Researcher: How does a small helical binder hold on to a surface where greasy side chains lie among charged ones, and covering the first risks cutting the second off from water? The target is a bacterial ATP-binding protein.

Target: MIEIFGNFIQNPPLGTEYLILGFSPSSASIKKRWRNNGLSADFVANYLSTFFGDNGNPHNPCQKKAESAHSVNYIANELLENAMKFSDSSLPHPTTLQIHLYEDSIILMTNNGINRKQEADLRAYIERLSVCEPEELYLEQLEKNAEAEEPSSSRLGYLTILNDYQGKIGWQFERFPEEYRGISLTTMVKLFL

Starting minibinder: HRRFPMTPKIREAFIKYARQVKKQLEKAGLGNLDEEDSRDALFDSFGSEDEEDFELFLEVLKE

Modeller: It has to match each patch in shape and chemistry. All structures and outcomes here are computed predictions, and none is an experimental measurement. Each design applies its swaps to the best binder so far.

Researcher: Binder His1 rests on target Asp164, and Thr7 grazes target Glu135, both from the opening loop. Is His1→Asp + Thr7→Asn predicted to bind more poorly, as a colleague suspects?

Modeller: Yes, predicted binding is weaker, and the binder has no reliable placement. An acid beside target Asp164 could be repelled, though either swap may be responsible.

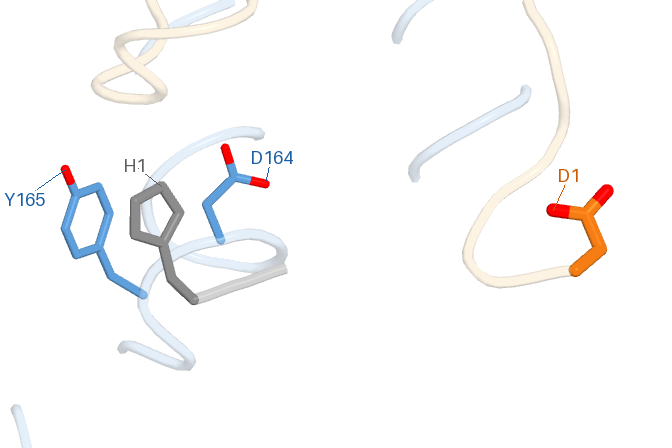
His1→Asp, laid onto the earlier pose near target Asp164 and Tyr165, with the old side chain gray, the new orange and target residues blue. These views use one predicted model apiece and draw its polar contacts as dashes; some don't hold up in repeat predictions, and the text doesn't count them.

Researcher: Binder Glu49, in a loop, hydrogen-bonds to target His70 and lies against Tyr74. What is the predicted impact of Glu49→Met?

Modeller: Essentially none. Methionine finds no lasting partner, while binder Ser48 gains a hydrogen bond to target Asp164. The glutamate's contacts seem dispensable. The starting design stays.

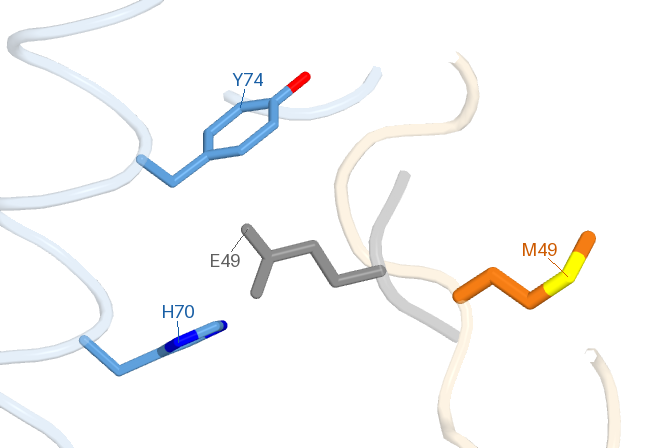
Glu49→Met beside target His70 and Tyr74.

Researcher: In the binder's first helix, Tyr17 touches target Leu142, Asn145, Ala146, Pro151 and Leu156. The backbone of loop residue Gly47 hydrogen-bonds to target Tyr74 and Thr160. Say what Tyr17→His + Gly47→Ser does to the modelled interaction.

Modeller: It tightens it greatly, and both swaps carry forward. His17 keeps only target Asn145 and Ala146. Ser47 retains the Tyr74 bond, adds bonds to target Glu78 and the Ser153 backbone, and touches Leu156. Binder Phe43 and Phe46 also gain contacts. The hydroxyl may anchor this stretch, but this pair alone cannot apportion credit.

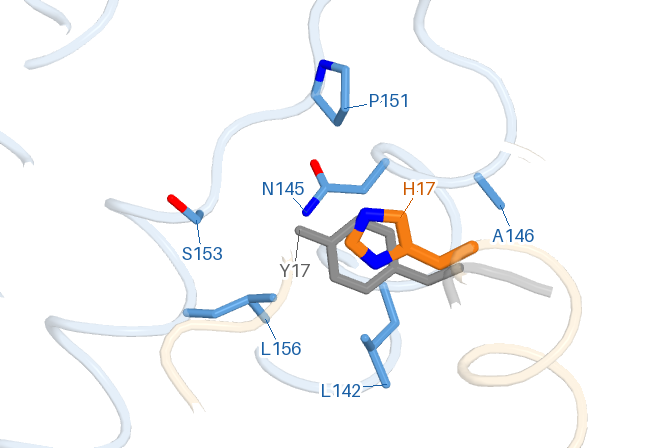
Tyr17→His among target Leu142, Asn145, Ala146, Pro151 and Leu156.

Researcher: Binder Ile10, in the first helix, meets target Glu135, Tyr138 and Leu139. Glu36, in the second, forms a salt bridge with target Arg35. Is Ile10→Val + Glu36→Ala a stronger or weaker predicted binder?

Modeller: A much weaker one. Valine reaches only Tyr138, and alanine holds nothing steadily. Thinner packing, the missing charge pair, or both could explain it.

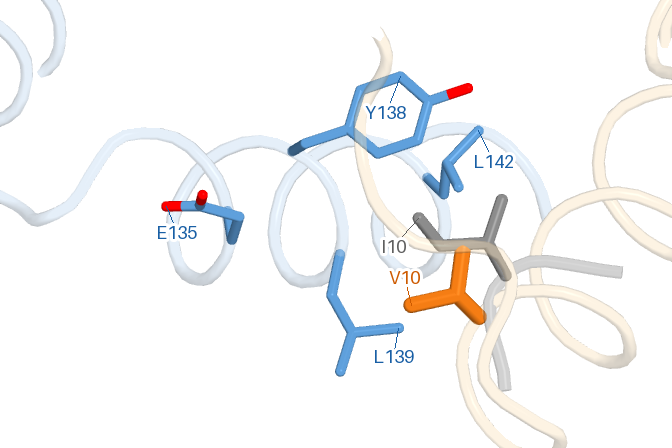
Ile10→Val near target Glu135, Tyr138 and Leu139.

Researcher: Binder Ser45, in the second helix, skims target Ser153 and Leu156. Glu49 now pairs with target Lys31 and touches Tyr74. Would Ser45→Asp + Glu49→Lys help or hurt predicted binding?

Modeller: Neither, really, so they are not kept. Both new side chains only brush the target. Binder Asp37 takes up a salt bridge to target Lys31, perhaps compensating for Glu49.

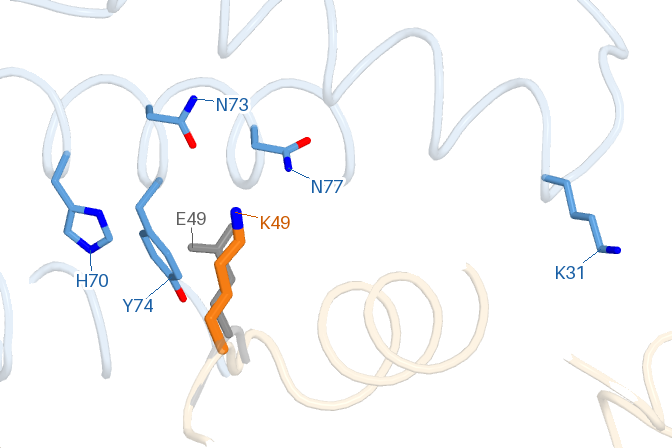
Glu49→Lys near target Lys31, Asn73, Tyr74 and Asn77.

Researcher: Binder Arg3, in the opening loop, has only glancing contact with target Asn163 and Asp164. Does Arg3→Gln compromise predicted binding?

Modeller: Yes, severely. Glutamine settles against Asp164, but distant binder Phe43 loses target Tyr74 and Asn77. Arginine's charge may matter near that acid, though its slight contacts don't explain so large a drop.

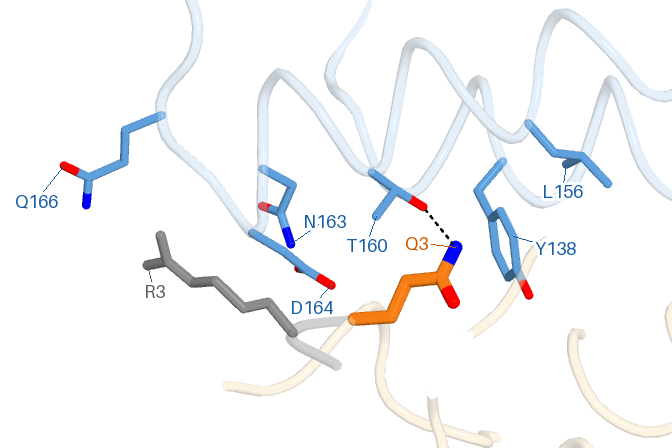
Arg3→Gln beside target Asn163 and Asp164.

Researcher: Next along that loop, binder Phe4 nestles among target Pro134, Glu135, Tyr138, Leu159 and Asn163. Asp44, in the second helix, pairs with target Lys85, sits near like-charged Glu81 and bonds through its backbone to Ser153. My colleague expects Phe4→Asn + Asp44→Gln to bind more poorly. Do the predictions agree?

Modeller: They do, by a wide margin. Asn4 hardly reaches the ring's former neighbours, and Gln44 has just a backbone bond to Lys85. Hydrophobic packing and a salt bridge vanish together, so either may matter.

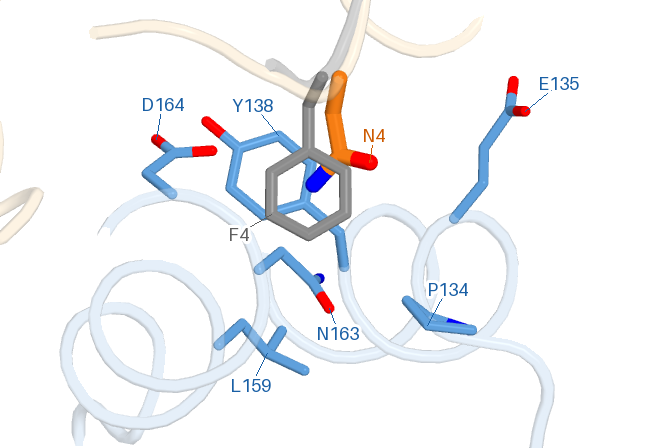
Phe4→Asn among target Pro134, Glu135, Tyr138, Leu159 and Asn163.

Researcher: Identify the predicted impact of Phe4→Ser alone, replacing the ring in that same pocket.

Modeller: Predicted binding strength falls sharply, and no dependable pose emerges. A small polar side chain presumably cannot fill this largely hydrophobic hollow.

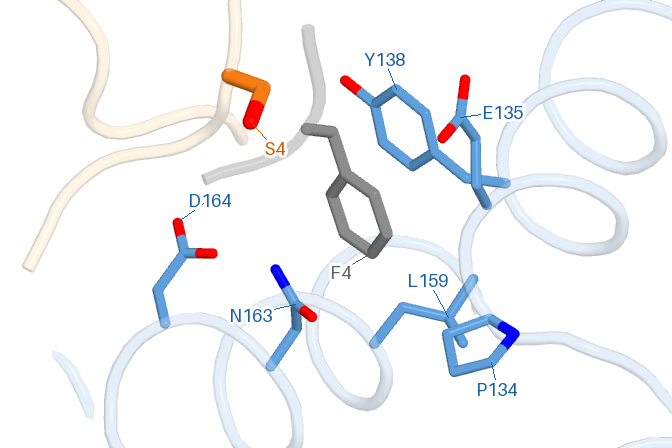
Phe4→Ser, laid onto the earlier pose near target Pro134, Tyr138 and Leu159.

Researcher: Binder Phe43, in the second helix, lies against target Lys31, Tyr74, Asn77 and Glu78. What does Phe43→Tyr do to the modelled interaction?

Modeller: It loosens it greatly. Tyrosine makes no stable contact, binder Phe46 leaves target Leu142, and Ser47 loses its bond to target Glu78. In this sequence, the added hydroxyl seems to unsettle the neighbouring stretch.

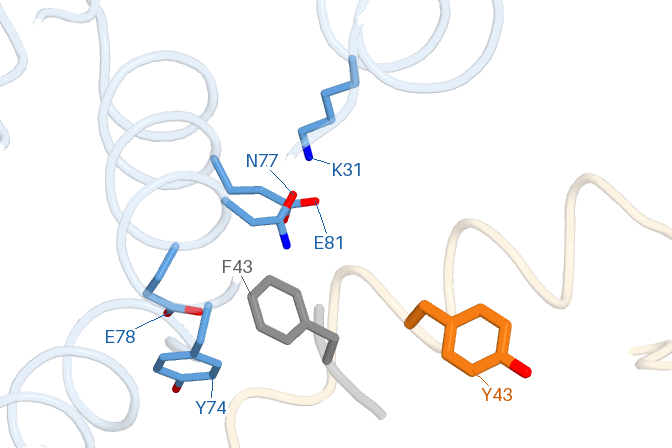
Phe43→Tyr near target Lys31, Tyr74, Asn77 and Glu78.

Researcher: Take that same ring along with binder Glu36, partner of target Arg35. Is Glu36→Val + Phe43→Asn predicted to be stronger or weaker?

Modeller: Neither; it comes out about equal and is set aside. Val36 has no steady partner and Asn43 only grazes the target, while binder Leu30 and Asp37 engage target Lys31. So neither the ring nor the Glu36 bridge looks indispensable. That casts suspicion on Ile10→Val earlier, without proving it.

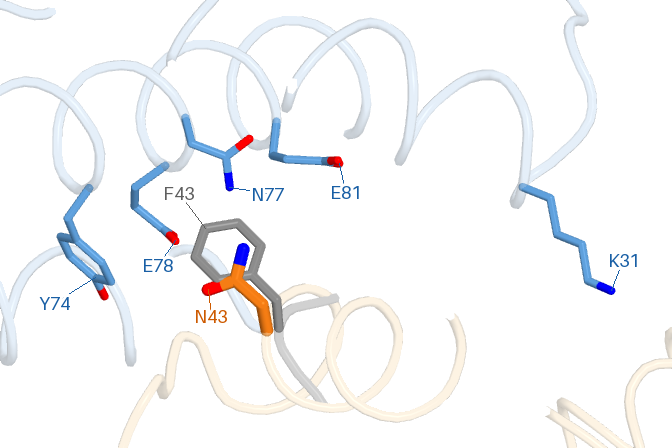
Phe43→Asn near target Tyr74, Asn77 and Glu78.

Researcher: Binder Arg3 brushes target Asn163 and Asp164, while Glu49 contacts target Lys31 and Tyr74. Would Arg3→Lys + Glu49→Met help or hurt in the predictions?

Modeller: Hurt, badly, leaving the binder's placement uncertain. Met49 was tolerated in the starting design, so Lys3 is the likelier cause. If so, positive charge alone cannot replace arginine.

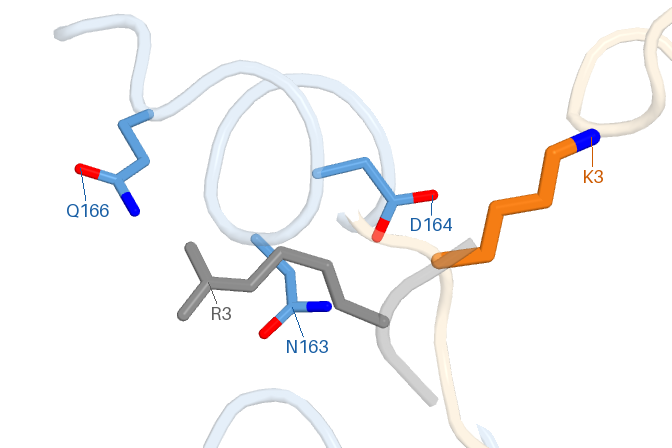
Arg3→Lys near target Asn163, Asp164 and Gln166.

Researcher: Does Phe4→Tyr compromise predicted binding at the pocket around target Pro134, Tyr138 and Leu159?

Modeller: Yes, though less than serine does. Tyrosine keeps the same neighbours and adds a hydrogen bond to target Asn163, so the contacts don't explain the loss. Perhaps the bond fails to repay the cost of taking a hydroxyl out of water.

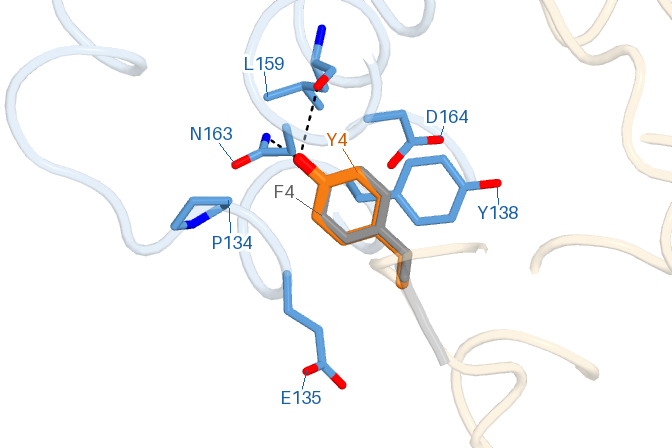
Phe4→Tyr among target Pro134, Tyr138, Leu159 and Asn163.

Researcher: Binder Gln24, in the first helix, skims target Glu149, and Asp44 pairs with target Lys85 near Glu81. Is my colleague right that Gln24→Pro + Asp44→Phe should lower predicted binding?

Modeller: Yes, steeply. Pro24 holds no contact, and binder Gln20 loses its bond to the target Ala148 backbone. Phe44 lies against Glu81 and Lys85 but cannot form a salt bridge. Proline may also distort the helix, so the blame is unresolved.

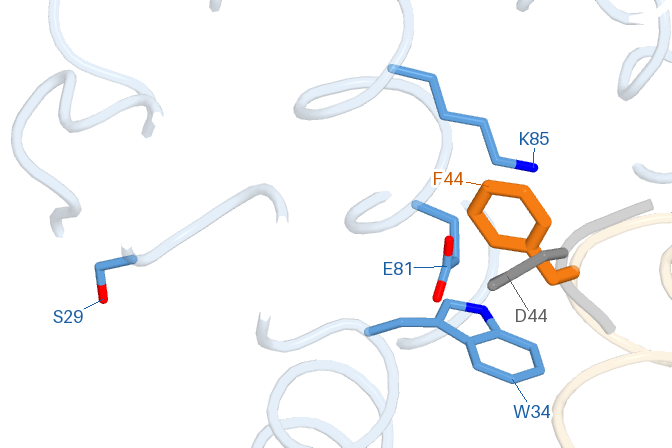
Asp44→Phe beside target Glu81 and Lys85.

Researcher: Binder Asp37, in the second helix, just reaches target Arg35, much as Arg3 does target Asn163 and Asp164. What is the predicted impact of Arg3→Tyr + Asp37→Tyr?

Modeller: A large decrease, with no trustworthy pose. Each tyrosine removes a charge near an opposite one. The result fits the other Arg3 replacements, but Tyr37 could contribute.

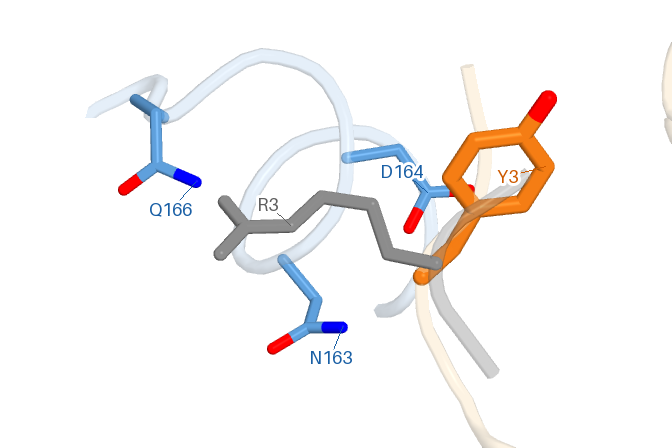
Arg3→Tyr near target Asn163, Asp164 and Gln166.

Researcher: Binder Ser47 bonds to target Tyr74, Glu78 and Ser153 and touches Leu156. Say what reverting it, Ser47→Gly, does to the modelled interaction.

Modeller: It loosens it greatly. Glycine offers only backbone bonds to target Tyr74 and Thr160, and binder Phe43 loses target Tyr74 and Asn77. His17 is still present, so this isolates the serine's value, probably through its hydroxyl and a less floppy backbone.

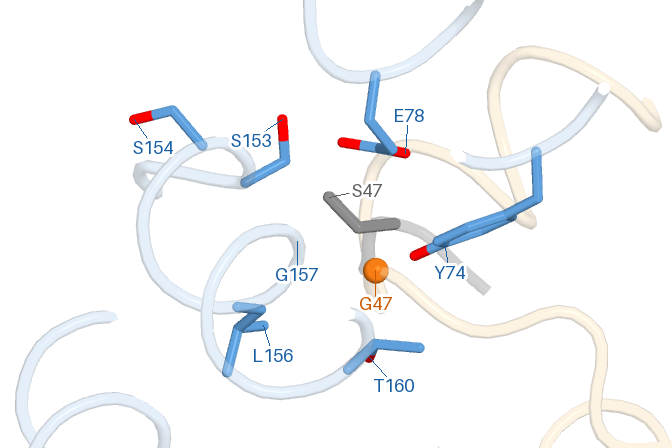
Ser47→Gly near target Tyr74, Glu78, Ser153, Leu156 and Thr160.

Researcher: Binder Asp40, in the second helix, forms a salt bridge with target Arg35, and Phe43 lies by target Lys31, Tyr74, Asn77 and Glu78. Is Asp40→Ser + Phe43→Tyr a stronger or weaker predicted binder?

Modeller: It is about equivalent, and is not kept. Ser40 scarcely reaches Arg35, while Tyr43 now touches Tyr74 and hydrogen-bonds to Asn77 and Glu78. Ser40 evidently offsets the penalty of tyrosine alone, perhaps by letting the helix shift.

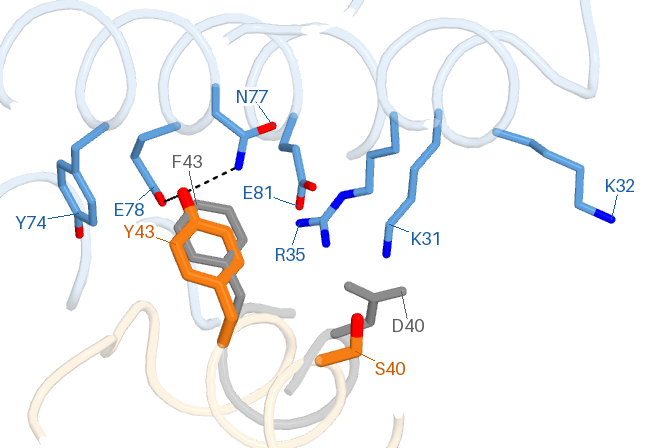
Asp40→Ser + Phe43→Tyr near target Arg35, Tyr74, Asn77 and Glu78.

Researcher: Binder Phe46 ends the second helix and rests on target Leu142. Would Phe46→Asn help or hurt predicted binding?

Modeller: Hurt, considerably. Asparagine hydrogen-bonds to target Tyr138 and touches Leu156, but leaves Leu142, and binder Ile10 loses target Leu139. A polar bond seems a poor substitute for a ring among these leucines.

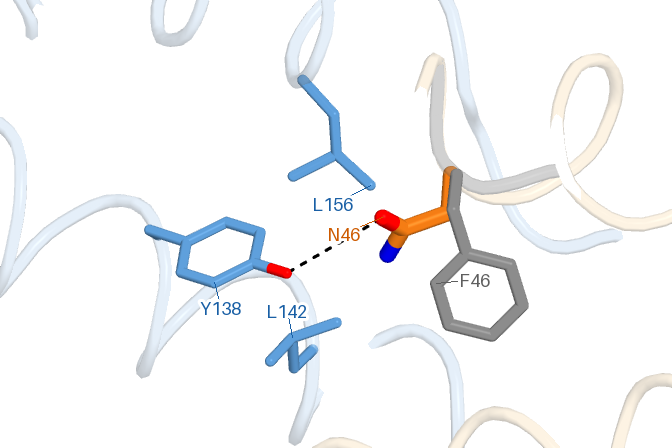
Phe46→Asn among target Tyr138, Leu142 and Leu156.

Researcher: Does Asp40→Phe, replacing that acidic partner of target Arg35, compromise predicted binding?

Modeller: No, it improves it and becomes the best design so far. Phe40 lies against target Trp34, and binder Leu30 gains contact with target Ile30 and Lys31. Covering the tryptophan is probably worth more than a salt bridge that water competes for.

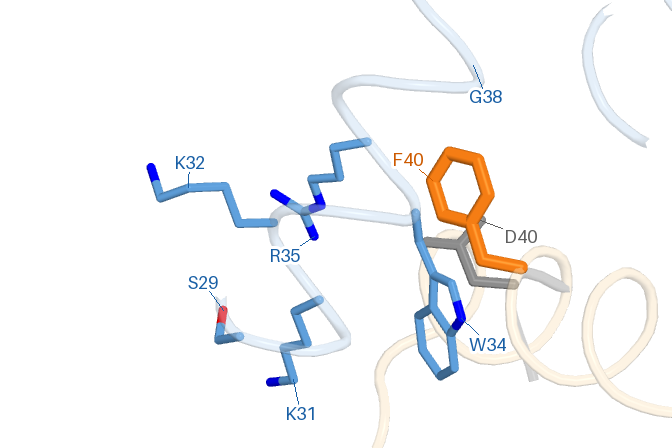
Asp40→Phe beside target Trp34 and Arg35.

Researcher: Which design is best overall?

Modeller: The one carrying Tyr17→His + Asp40→Phe + Gly47→Ser. It is predicted to bind far better than the start, with a confidently modelled interface.

Final sequence: HRRFPMTPKIREAFIKHARQVKKQLEKAGLGNLDEEDSRFALFDSFSSEDEEDFELFLEVLKE

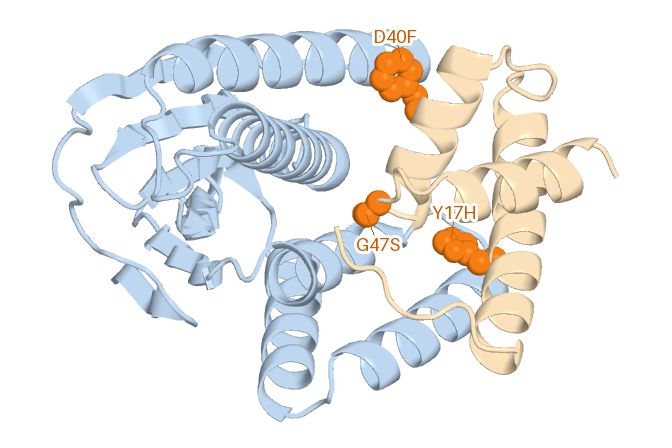
The final complex, with the target pale blue, the binder pale orange and the side chains changed from the start as orange spheres.

Researcher: What does this target want from a binder?

Modeller: The predictions favor hydrophobic side chains in a few places: binder Phe4 in the pocket of target Pro134, Tyr138 and Leu159, Phe46 on target Leu142, and Phe40 on target Trp34. They also favor Ser47, a small hydrogen-bond donor facing target Glu78, and Arg3, despite its faint contacts.

Binder Ile10, against target Tyr138 and Leu139, and Asp44, opposite target Lys85, look worth keeping, though both were changed only in pairs. His17 sits by target Asn145 and Ala146, but its own benefit is unproven. Positions 36, 45 and 49 appear tolerant, while position 43 depends on its neighbours.

The predictions argue against small polar residues at 4 or 46, even an added hydroxyl at 4, and glycine at 47. They also caution against trading a well-seated ring for an extra hydrogen bond.